User: An arginine on a helix of the head-tail joining protein, our target, meets two glutamates of an antibody Fv.

Target: MTTQKPNNTNDRLTQRELIDKAFTYLNAFKRHRALAHIKRNERDYEKANYHEMRAYQTFDSLELSLRAIQRGQRDLDGGDE

Starting Fv: VH: EVKLEESGGGLVQPGGSMKLSCVASGFTFSESYMNWVRQSPEKGLDWVAEIWSKDFGQVTHYAESVKGRFTISRDDSKNSVYLQMNNLRPEDTGIYYCTPEEGYFAYWGQGTLVTVSA VL: DVVMTQTPLSLPVSLGDQASISCRSSQSLLRSDGNTYLHWFLQKPGQSPKLLIYKVSDRYSGVPERFSGSGSGTDFTLKISRVEAEDLGVYFCSQSRSAPVTFGGGTKLEIK

Backbone model:
Amino acid sequence: MTTQKPNNTNDRLTQRELIDKAFTYLNAFKRHRALAHIKRNERDYEKANYHEMRAYQTFDSLELSLRAIQRGQRDLDGGDE
Amino acid sequence: EVKLEESGGGLVQPGGSMKLSCVASGFTFSESYMNWVRQSPEKGLDWVAEIWSKDFGQVTHYAESVKGRFTISRDDSKNSVYLQMNNLRPEDTGIYYCTPEEGYFAYWGQGTLVTVSA
Amino acid sequence: DVVMTQTPLSLPVSLGDQASISCRSSQSLLRSDGNTYLHWFLQKPGQSPKLLIYKVSDRYSGVPERFSGSGSGTDFTLKISRVEAEDLGVYFCSQSRSAPVTFGGGTKLEIK
């Protein structure tokens, strides 16, 4: 599976910045799901399908962001555990 | 009807910079994710960059081949999307299209030609 | 990124022939919603790409019935039942199941 990588502003993203990015993707996922539901109720199936597709893609980006946060936390803990 | 007009292309030497513009109409631009897709004889069509709409935080994403060199931006008051291209390489040569993602990339402009040549 | 591989690269035909173009993806294009996000475009010389078929087999508005798409999972086919002169150009497949959207390398349909 290929998903969009988190934006790279430089080599020094903090754990806070990684968490903020993950919430951006989570909020986008929730909005796309809501819009898909609305468009399906309006019988605009092509727009509903578009939003479902974007929701799925956004969830993949969220998952990648969460994995980056997890790796970053292990690095901060020194990898001892 | 959806209309997209790309501009700003031309001839540039390797290492140079160029900024592309695209003006859109016929749809609610401020609510659309916008993309740049390029086409070259060698690589065919390849996606370059996207920028999300304001309500989704204007998040940007880039192809690995352009990350760090290209910057996508938008101005919703002008119904416009931009691509700043720095440190251009011969492999960046191609026709650049802006497209809204909605509708499976059904809407394309005529494109603007970028030629990166020594 | 999902890699899209098209064959053949060039397809010489006579007018009236059937043409068949293959597209393969490096991973499944099926989503849990039951849709498969594989699309086909035609680019005529000097023009931008135009959408022909979306979601494997659905013809875009105004596309003639002689264009049909089929396939599932990772293997897909575009067929043109009787090639007309206006069908000549380069055909691209693309996927939008996973970001970023990716395209096949193209298949040039040309007169033999």
């Amino acid at each position: 599976m290929t998903t969009q990588k988190p934006n790279n502003t430089n080599d020094r993203l903090t754990q806070r910045e990684l968490i903020d990015k993950a919430f951006t993707y989570l909020n986008a996922f929730k909005r796309h799901r809501a819009l898909a539901h609305i468009k399906r109720n309006e019988r605009d199936y092509e727009k509903a399908n578009y939003h479902e597709m974007r929701a799925y893609q956004t969830f993949d980006s969220l998952e990648l962001s969460l994995r980056a946060i997890q790796r970053g936390q292990r690095d901060l803990d020194g990898g001892d555990e | 009807e959806v209309k997209l007009e790309e501009s700003g292309g031309g001839l540039v030497q390797p290492g140079g910079s160029m900024k592309l513009s695209c003006v859109a109409s016929g749809f609610t631009f401020s609510e659309s994710y916008m993309n740049w897709v390029r086409q070259s004889p060698e690589k065919g069509l390849d996606w370059v960059a996207e920028i999300w709409s304001k309500d989704f935080g204007q998040v940007t994403h880039y192809a690995e081949s352009v990350k760090g060199r290209f910057t996508i931006s938008r101005d919703d008051s002008k119904n416009s999307v931009y691509l700043q291209m720095n440190n251009l390489r011969p492999e960046d040569t191609g026709i650049y299209y802006c497209t809204p993602e909605e509708g499976y990339f059904a809407y394309w402009g005529q494109g603007t030609l970028v030629t990166v040549s020594a | 990124d999902v890699v899209m591989t098209q064959t053949p690269l060039s397809l010489p035909v006579s007018l009236g022939d059937q043409a068949s173009i293959s597209c393969r993806s490096s991973q499944s294009l099926l989503r849990s919603d039951g849709n498969t996000y594989l699309h086909w475009f035609l680019q005529k010389p000097g023009q931008s790409p135009k959408l022909l078929i979306y979601k494997v087999s659905d013809r875009y508005s105004g596309v003639p019935e002689r264009f049909s798409g089929s396939g599932s999972g990772t293997d897909f086919t575009l067929k043109i039942s009787r090639v007309e002169a206006e069908d000549l150009g380069v055909y691209f497949c693309s996927q939008s199941r996973s970001a970023p959207v990716t395209f096949g390398g193209g298949t040039k349909l040309e007169i033999k």

What surrounds it?

Advisor: Target Arg54 pairs with heavy Glu50 and heavy Glu101. The heavy chain also covers target Ala28 and His32, while the light chain meets target Met53 and Tyr56. None of these binders was made or assayed; structures and binding effects alike are predictions.

Binder residues are labelled heavy or light, and the rest are the target's. Numbering is sequential along each chain.

User: The first trial swaps heavy Phe56 to Glu and heavy Tyr104 to Arg. The phenylalanine rests against Ala28, Arg31, His32 and Leu35; the tyrosine grazes the Met53 area. What happens to affinity?

Advisor: Predicted affinity falls sharply, and no reliable pose emerges. Charges may suit these aromatic positions poorly.

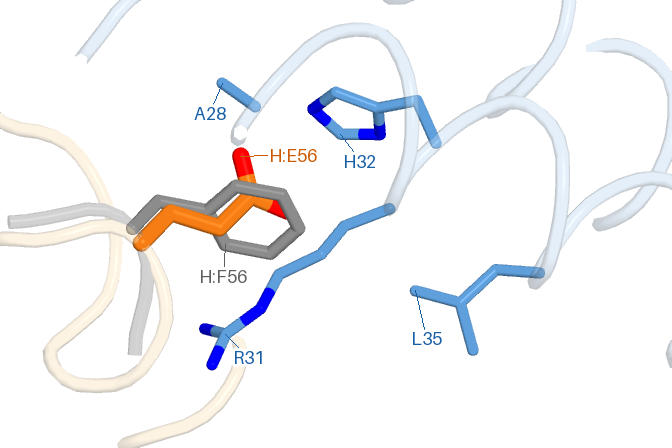
Heavy Phe56 to Glu overlaid on the earlier pose near Ala28 and Leu35, with the old side chain gray, the new orange and target residues blue. In every panel, a dashed line is a polar contact in that particular model; a bond that most other predictions lack is treated as absent in the text.

User: Light Asp33 skims Glu52. Would skipping light Asp33 to Asn mean missing a better binder?

Advisor: Yes, predicted binding is far better, and this becomes the working design. The pose shifts, and the asparagine packs against Glu52 and Tyr56, hydrogen-bonding to both, to Tyr56 through backbone. The neutral amide probably relieves repulsion between two acids.

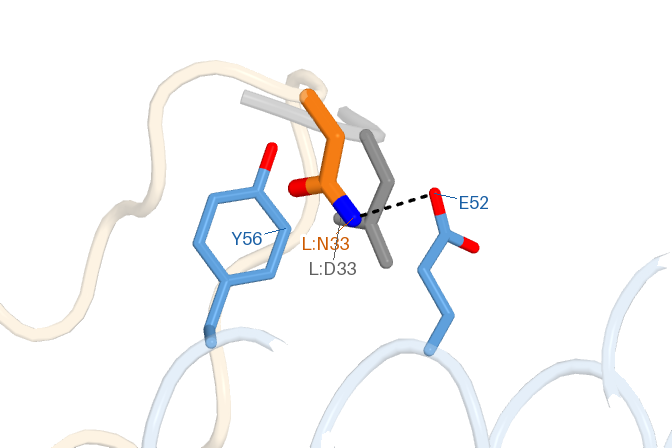
Light Asp33 to Asn, with Glu52 and Tyr56.

User: Weaker or stronger: heavy Val59 to Asn, light Ser32 to Tyr, light Asn33 to Glu and light Lys55 to Asn? The serine, like the asparagine, bonds to Tyr56; the valine grazes Thr24, the lysine Asn49.

Advisor: Weaker, as modelled. Hydrogen bonds to Glu52 and Tyr56 disappear, and the glutamate may restore the repulsion.

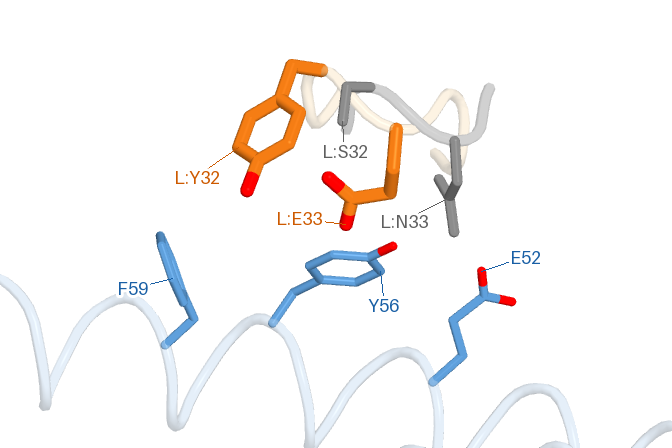
Light Asn33 to Glu and light Ser32 to Tyr, near Glu52 and Tyr56.

User: Take heavy Tyr33 to Arg, heavy Glu102 to Ile, heavy Tyr104 to Met and light Tyr37 to Trp. The first contacts His32 and Arg54, the second Tyr50, the others Met53. Is this variant worse?

Advisor: Yes, far worse in prediction. It has no dependable pose, so contacts cannot apportion blame.

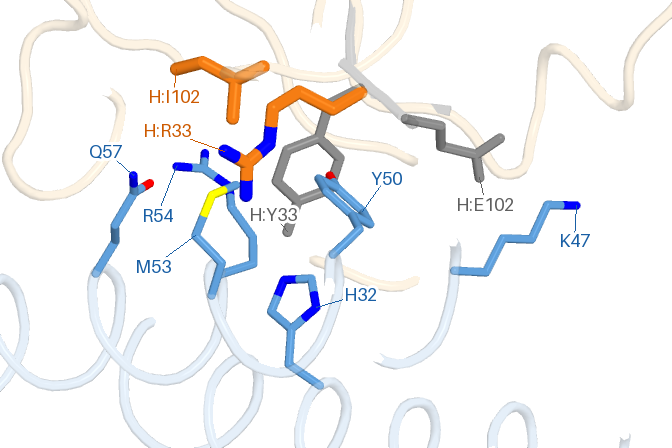
Heavy Tyr33 to Arg and heavy Glu102 to Ile, overlaid on the earlier pose near His32, Tyr50 and Arg54.

User: Which way does affinity move with heavy Asp55 to Leu, heavy Phe56 to Tyr, heavy Glu102 to Lys and light Tyr37 to Trp? These touch Arg31, the Leu35 patch, Tyr50 and Met53, respectively.

Advisor: Downward, the prediction says. The tryptophan adds Asn49, but packing fades at Leu35, Tyr50 and Arg54, which may outweigh that.

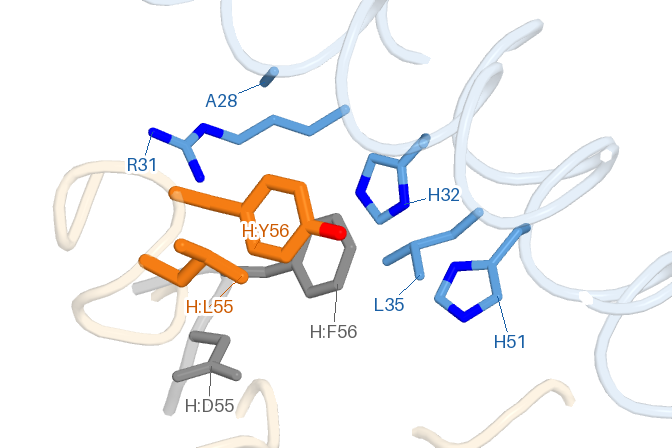
Heavy Phe56 to Tyr and heavy Asp55 to Leu, near Arg31 and Leu35.

User: Would heavy Gly103 to Arg, heavy Tyr104 to Leu, light Tyr37 to Leu and light Tyr60 to Trp improve our hit? The middle two lie against Met53; the others brush Glu46.

Advisor: No, a predicted setback. The arginine pairs with Glu46, but heavy Leu104 hardly reaches Met53, and light Asn33 loses its bond to Tyr56. Those losses may dominate.

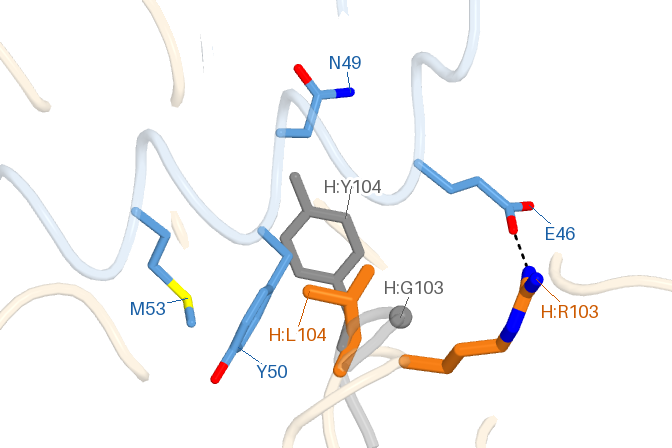
Heavy Tyr104 to Leu and heavy Gly103 to Arg, near Glu46 and Met53.

User: Heavy Glu102 leans on Tyr50. What does heavy Glu102 to Val do to affinity?

Advisor: Computed affinity holds steady, and the swap is not kept. Valine only grazes Glu46, suggesting that this Tyr50 contact is dispensable.

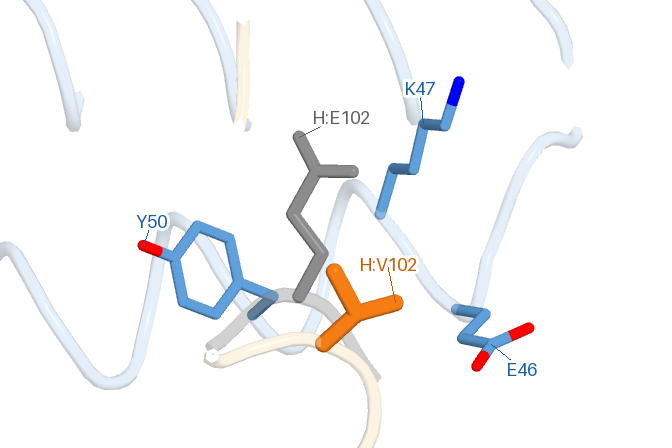
Heavy Glu102 to Val, with Glu46, Lys47 and Tyr50.

User: Heavy Tyr33 hydrogen-bonds to His32 and packs against it and Arg54. Would dropping heavy Tyr33 to Arg, as a single swap, cost us a better binder?

Advisor: No, predicted binding declines steeply, with no credible pose. It probably sacrifices ring packing while placing a positive charge beside Arg54.

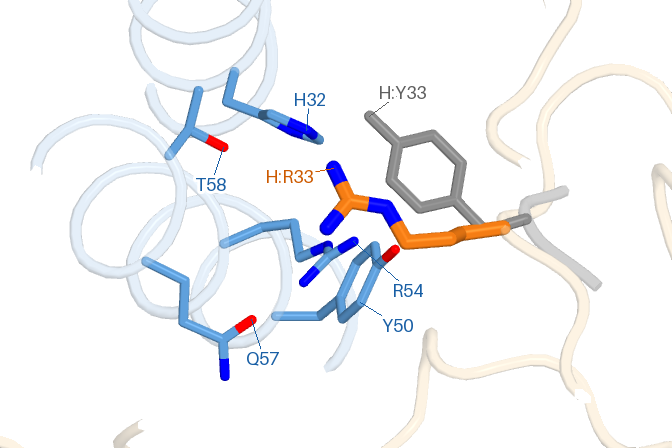
Heavy Tyr33 to Arg, overlaid on the earlier pose near His32 and Arg54.

User: Weaker or stronger: heavy Glu101 to Gly, heavy Glu102 to Gly, heavy Gly103 to Pro and light Asn33 to Asp? Both glutamates touch Tyr50, the first also Arg54; the glycine skims Glu46, and the asparagine holds Glu52.

Advisor: Weaker, by prediction. Proline reaches Met53 and Gln57, but an Arg54 salt bridge goes and an acid again faces Glu52, both plausible costs.

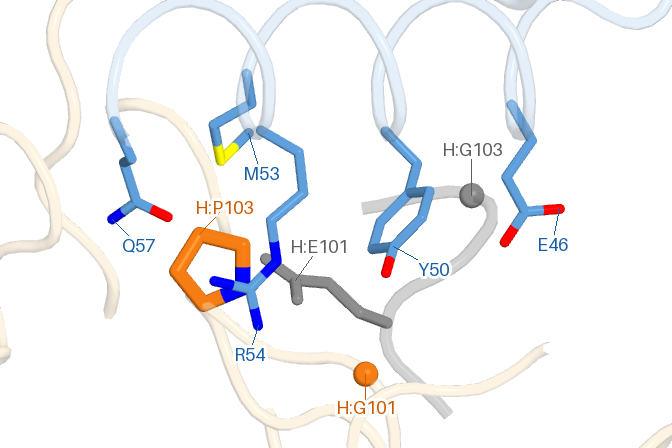
Heavy Glu101 to Gly and heavy Gly103 to Pro, near Met53 and Arg54.

User: Is light Asn33 to Val with light Tyr37 to Met worse than the working design? The asparagine bonds to Glu52 and Tyr56; the tyrosine meets Met53.

Advisor: Yes, modelled binding is worse. Methionine keeps the Met53 contact, but valine makes no lasting contact. Being neutral seems insufficient there without hydrogen bonds.

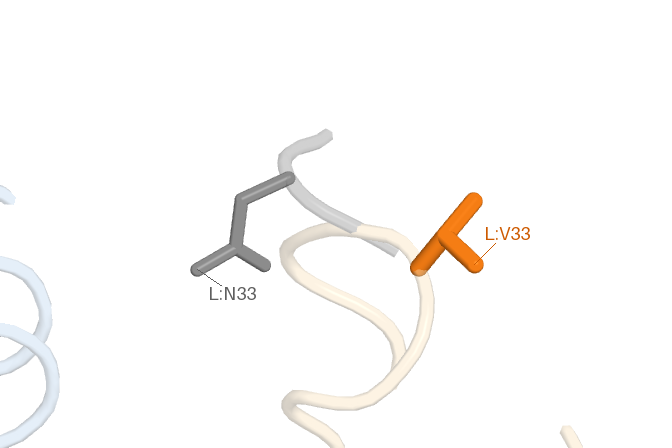
Light Asn33 to Val, with the old binder overlaid on the new pose and no target residue close enough to draw.

User: Predict the direction for heavy Phe56 to Ile alone, on the patch from Ala28 to Leu35.

Advisor: Downward; affinity is expected to drop. Isoleucine keeps Ala28 and Arg31 but misses His32 and Leu35, so the ring's reach apparently matters.

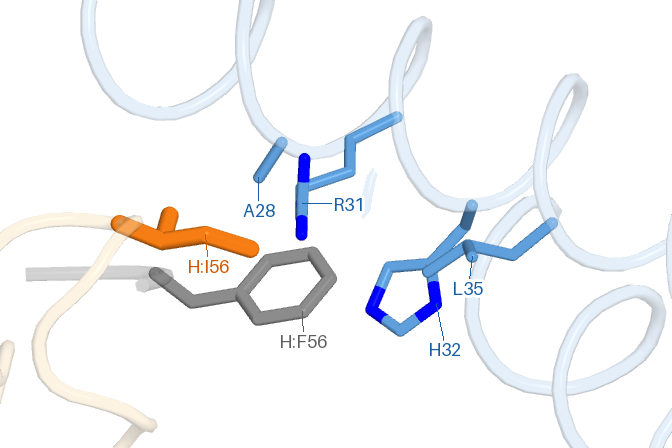
Heavy Phe56 to Ile, with Ala28, Arg31, His32 and Leu35.

User: Would heavy Asp55 to Glu with light Tyr37 to Ser be an improvement? The aspartate has a backbone hydrogen bond with Arg31; the tyrosine covers Met53.

Advisor: No, a large predicted setback. Glutamate forms a salt bridge with Arg31, but serine scarcely reaches Met53, and light Asn33 loses contacts. Uncovering Met53 is a plausible cause.

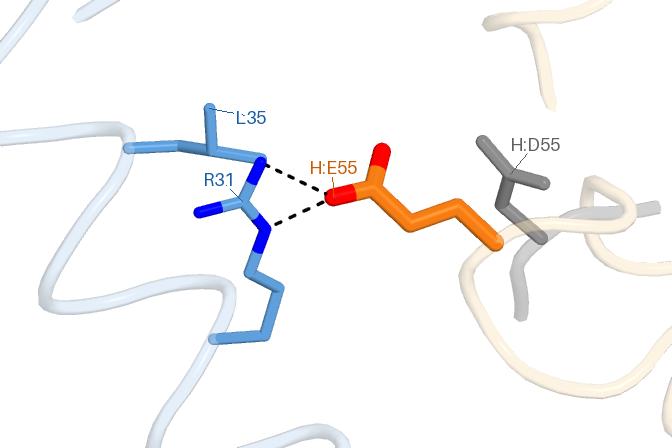
Heavy Asp55 to Glu, with Arg31 and Leu35.

User: Light Ser98 brushes Gln57. What happens with light Ser98 to Thr?

Advisor: Predicted affinity is about unchanged, so the working design stays. Threonine finds no stable contact, suggesting that this position contributes little.

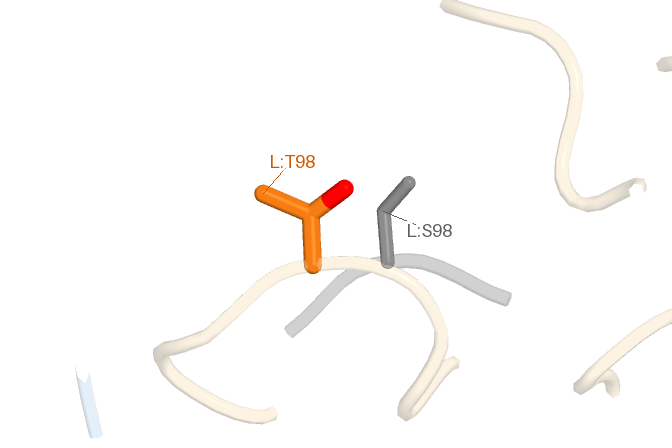
Light Ser98 to Thr, with no target residue close enough to draw.

User: I'm tempted to drop heavy Glu101 to Asp with light Ala99 to Gln. The glutamate engages Tyr50 and Arg54; the alanine grazes Gln57. Would I miss a better binder?

Advisor: Yes, it is predicted to bind better, and both swaps carry forward. Aspartate keeps the Arg54 salt bridge and adds a hydrogen bond to Tyr50, while glutamine settles against Gln57. Either could explain the gain.

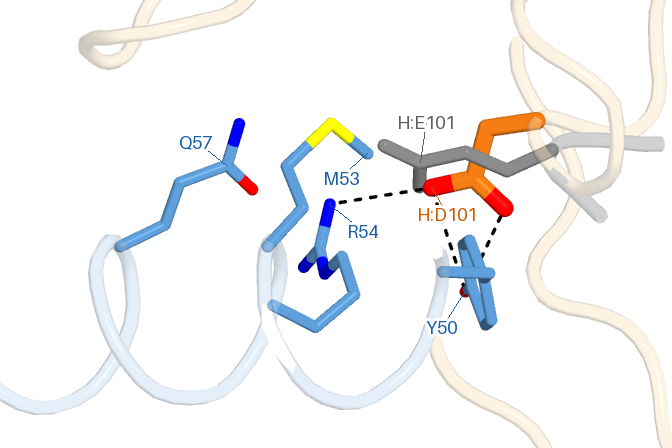
Heavy Glu101 to Asp, with Tyr50 and Arg54.

User: Weaker or stronger: heavy Asp101 to Phe, light Arg97 to Tyr, light Gln99 to Leu and light Val101 to Tyr? Besides the contacts just described, the arginine skims Gln57, and the valine has no regular partner.

Advisor: Weaker, as computed. Light Tyr101 hydrogen-bonds to Arg54 and Gln57, but that seemingly cannot replace the aspartate's bonds and the glutamine's packing.

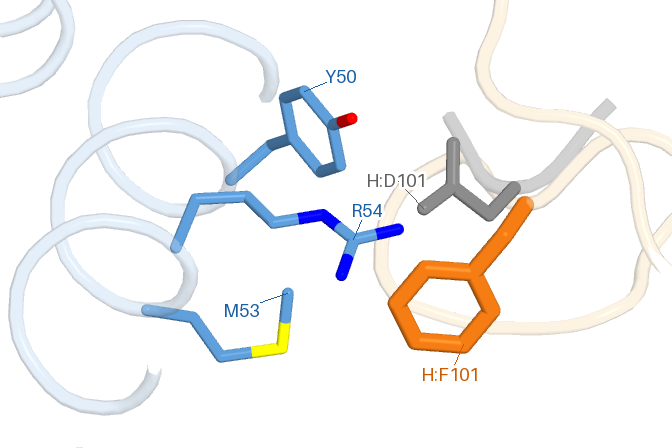
Heavy Asp101 to Phe, with Tyr50, Met53 and Arg54.

User: Consider heavy Glu31 to Asp, heavy Gly103 to Asp, heavy Phe105 to Leu and light Tyr60 to Ala. Only the glycine reaches the target, faintly, at Glu46. Is binding worse?

Advisor: No, it is predicted to be better, and all four join the working design. Heavy Asp103 and heavy Glu102 both form salt bridges with Lys47, and light Tyr54 hydrogen-bonds to Glu46. Charge pairing probably helps, though no swap is isolated.

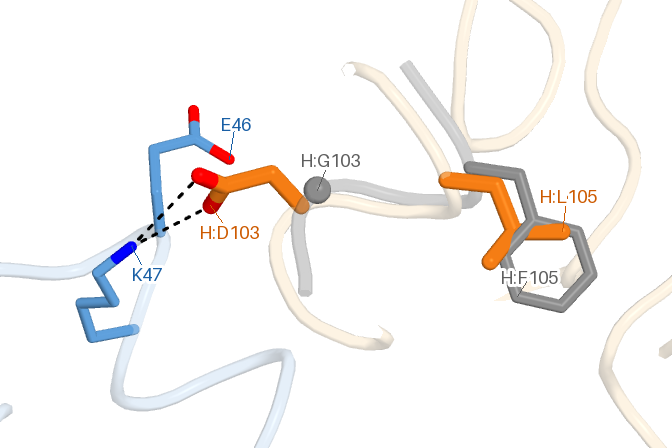
Heavy Gly103 to Asp and heavy Phe105 to Leu, with Glu46 and Lys47.

User: Which direction for light Arg31 to Asn with light Arg97 to Gln? The former lies against Tyr56 and pairs with Asp60; the latter skims Gln57.

Advisor: Downward, in prediction. The glutamine picks up Tyr56, but the Asp60 salt bridge and two hydrogen bonds to Tyr56 vanish, probably outweighing new bonds to Asn49 and Glu46.

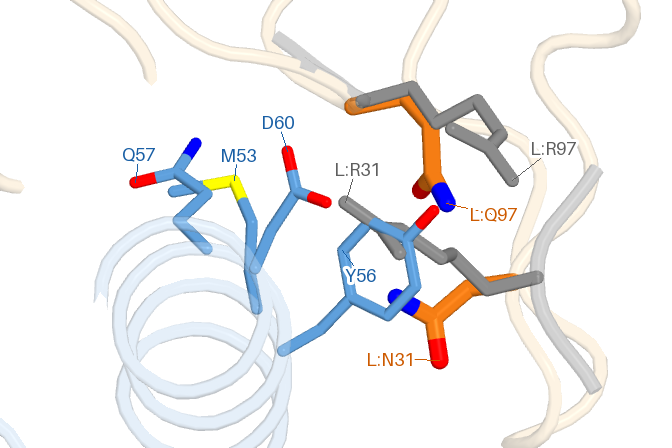
Light Arg31 to Asn and light Arg97 to Gln, near Tyr56 and Asp60.

User: Would heavy Phe56 to Tyr with light Asn35 to Gly improve our hit? The phenylalanine covers the Leu35 patch; the asparagine brushes Asn49 and Glu52.

Advisor: No, a modelled setback. Tyrosine again misses Leu35, and glycine makes no lasting contact. The hydroxyl may fit poorly, or the glycine may loosen its loop.

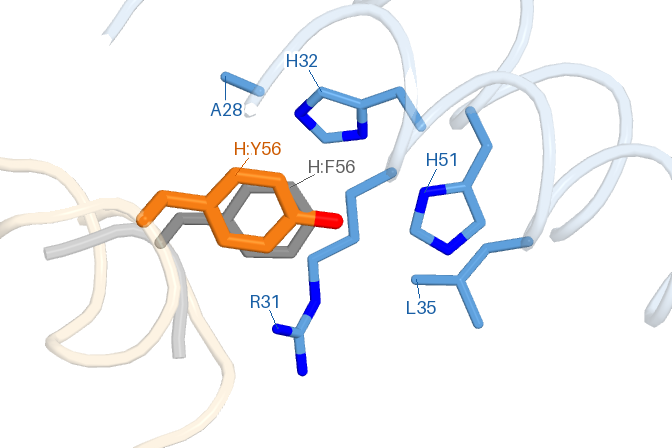
Heavy Phe56 to Tyr, with His32 and Leu35.

User: Which design is best overall?

Advisor: The one combining light Asp33 to Asn, light Tyr60 to Ala, light Ala99 to Gln, heavy Glu31 to Asp, heavy Glu101 to Asp, heavy Gly103 to Asp and heavy Phe105 to Leu. It is predicted to be far better than the start, with a confidently modelled interface.

Its sequence: VH: EVKLEESGGGLVQPGGSMKLSCVASGFTFSDSYMNWVRQSPEKGLDWVAEIWSKDFGQVTHYAESVKGRFTISRDDSKNSVYLQMNNLRPEDTGIYYCTPDEDYLAYWGQGTLVTVSA VL: DVVMTQTPLSLPVSLGDQASISCRSSQSLLRSNGNTYLHWFLQKPGQSPKLLIYKVSDRASGVPERFSGSGSGTDFTLKISRVEAEDLGVYFCSQSRSQPVTFGGGTKLEIK

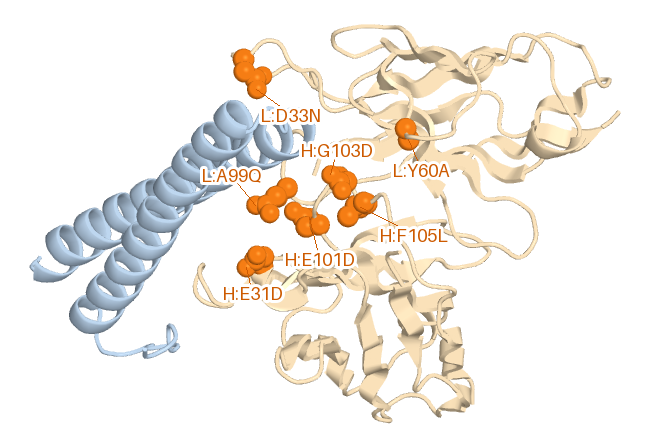
The final complex, target pale blue and binder pale orange, with changed side chains as orange spheres.

User: What does this target want from a binder?

Advisor: The predictions favor acids facing its positive charges: heavy Glu50 and heavy Asp101 at Arg54, heavy Asp55 at Arg31, and heavy Glu102 and heavy Asp103 at Lys47. They favor aromatic rings for packing: heavy Tyr33 at His32, heavy Trp52 at Tyr25, heavy Phe56 reaching Leu35, and heavy Tyr104 and light Tyr37 on Met53. Around Tyr56, they favor neutral hydrogen bonders, light Ser32 and light Asn33, with light Arg31 pairing with Asp60.

Single swaps argue most clearly against aspartate beside Glu52, arginine replacing heavy Tyr33, and isoleucine replacing heavy Phe56. Grouped swaps suggest, less firmly, that a binder should avoid uncovering Met53 or giving up the salt bridges to Arg54 and Asp60.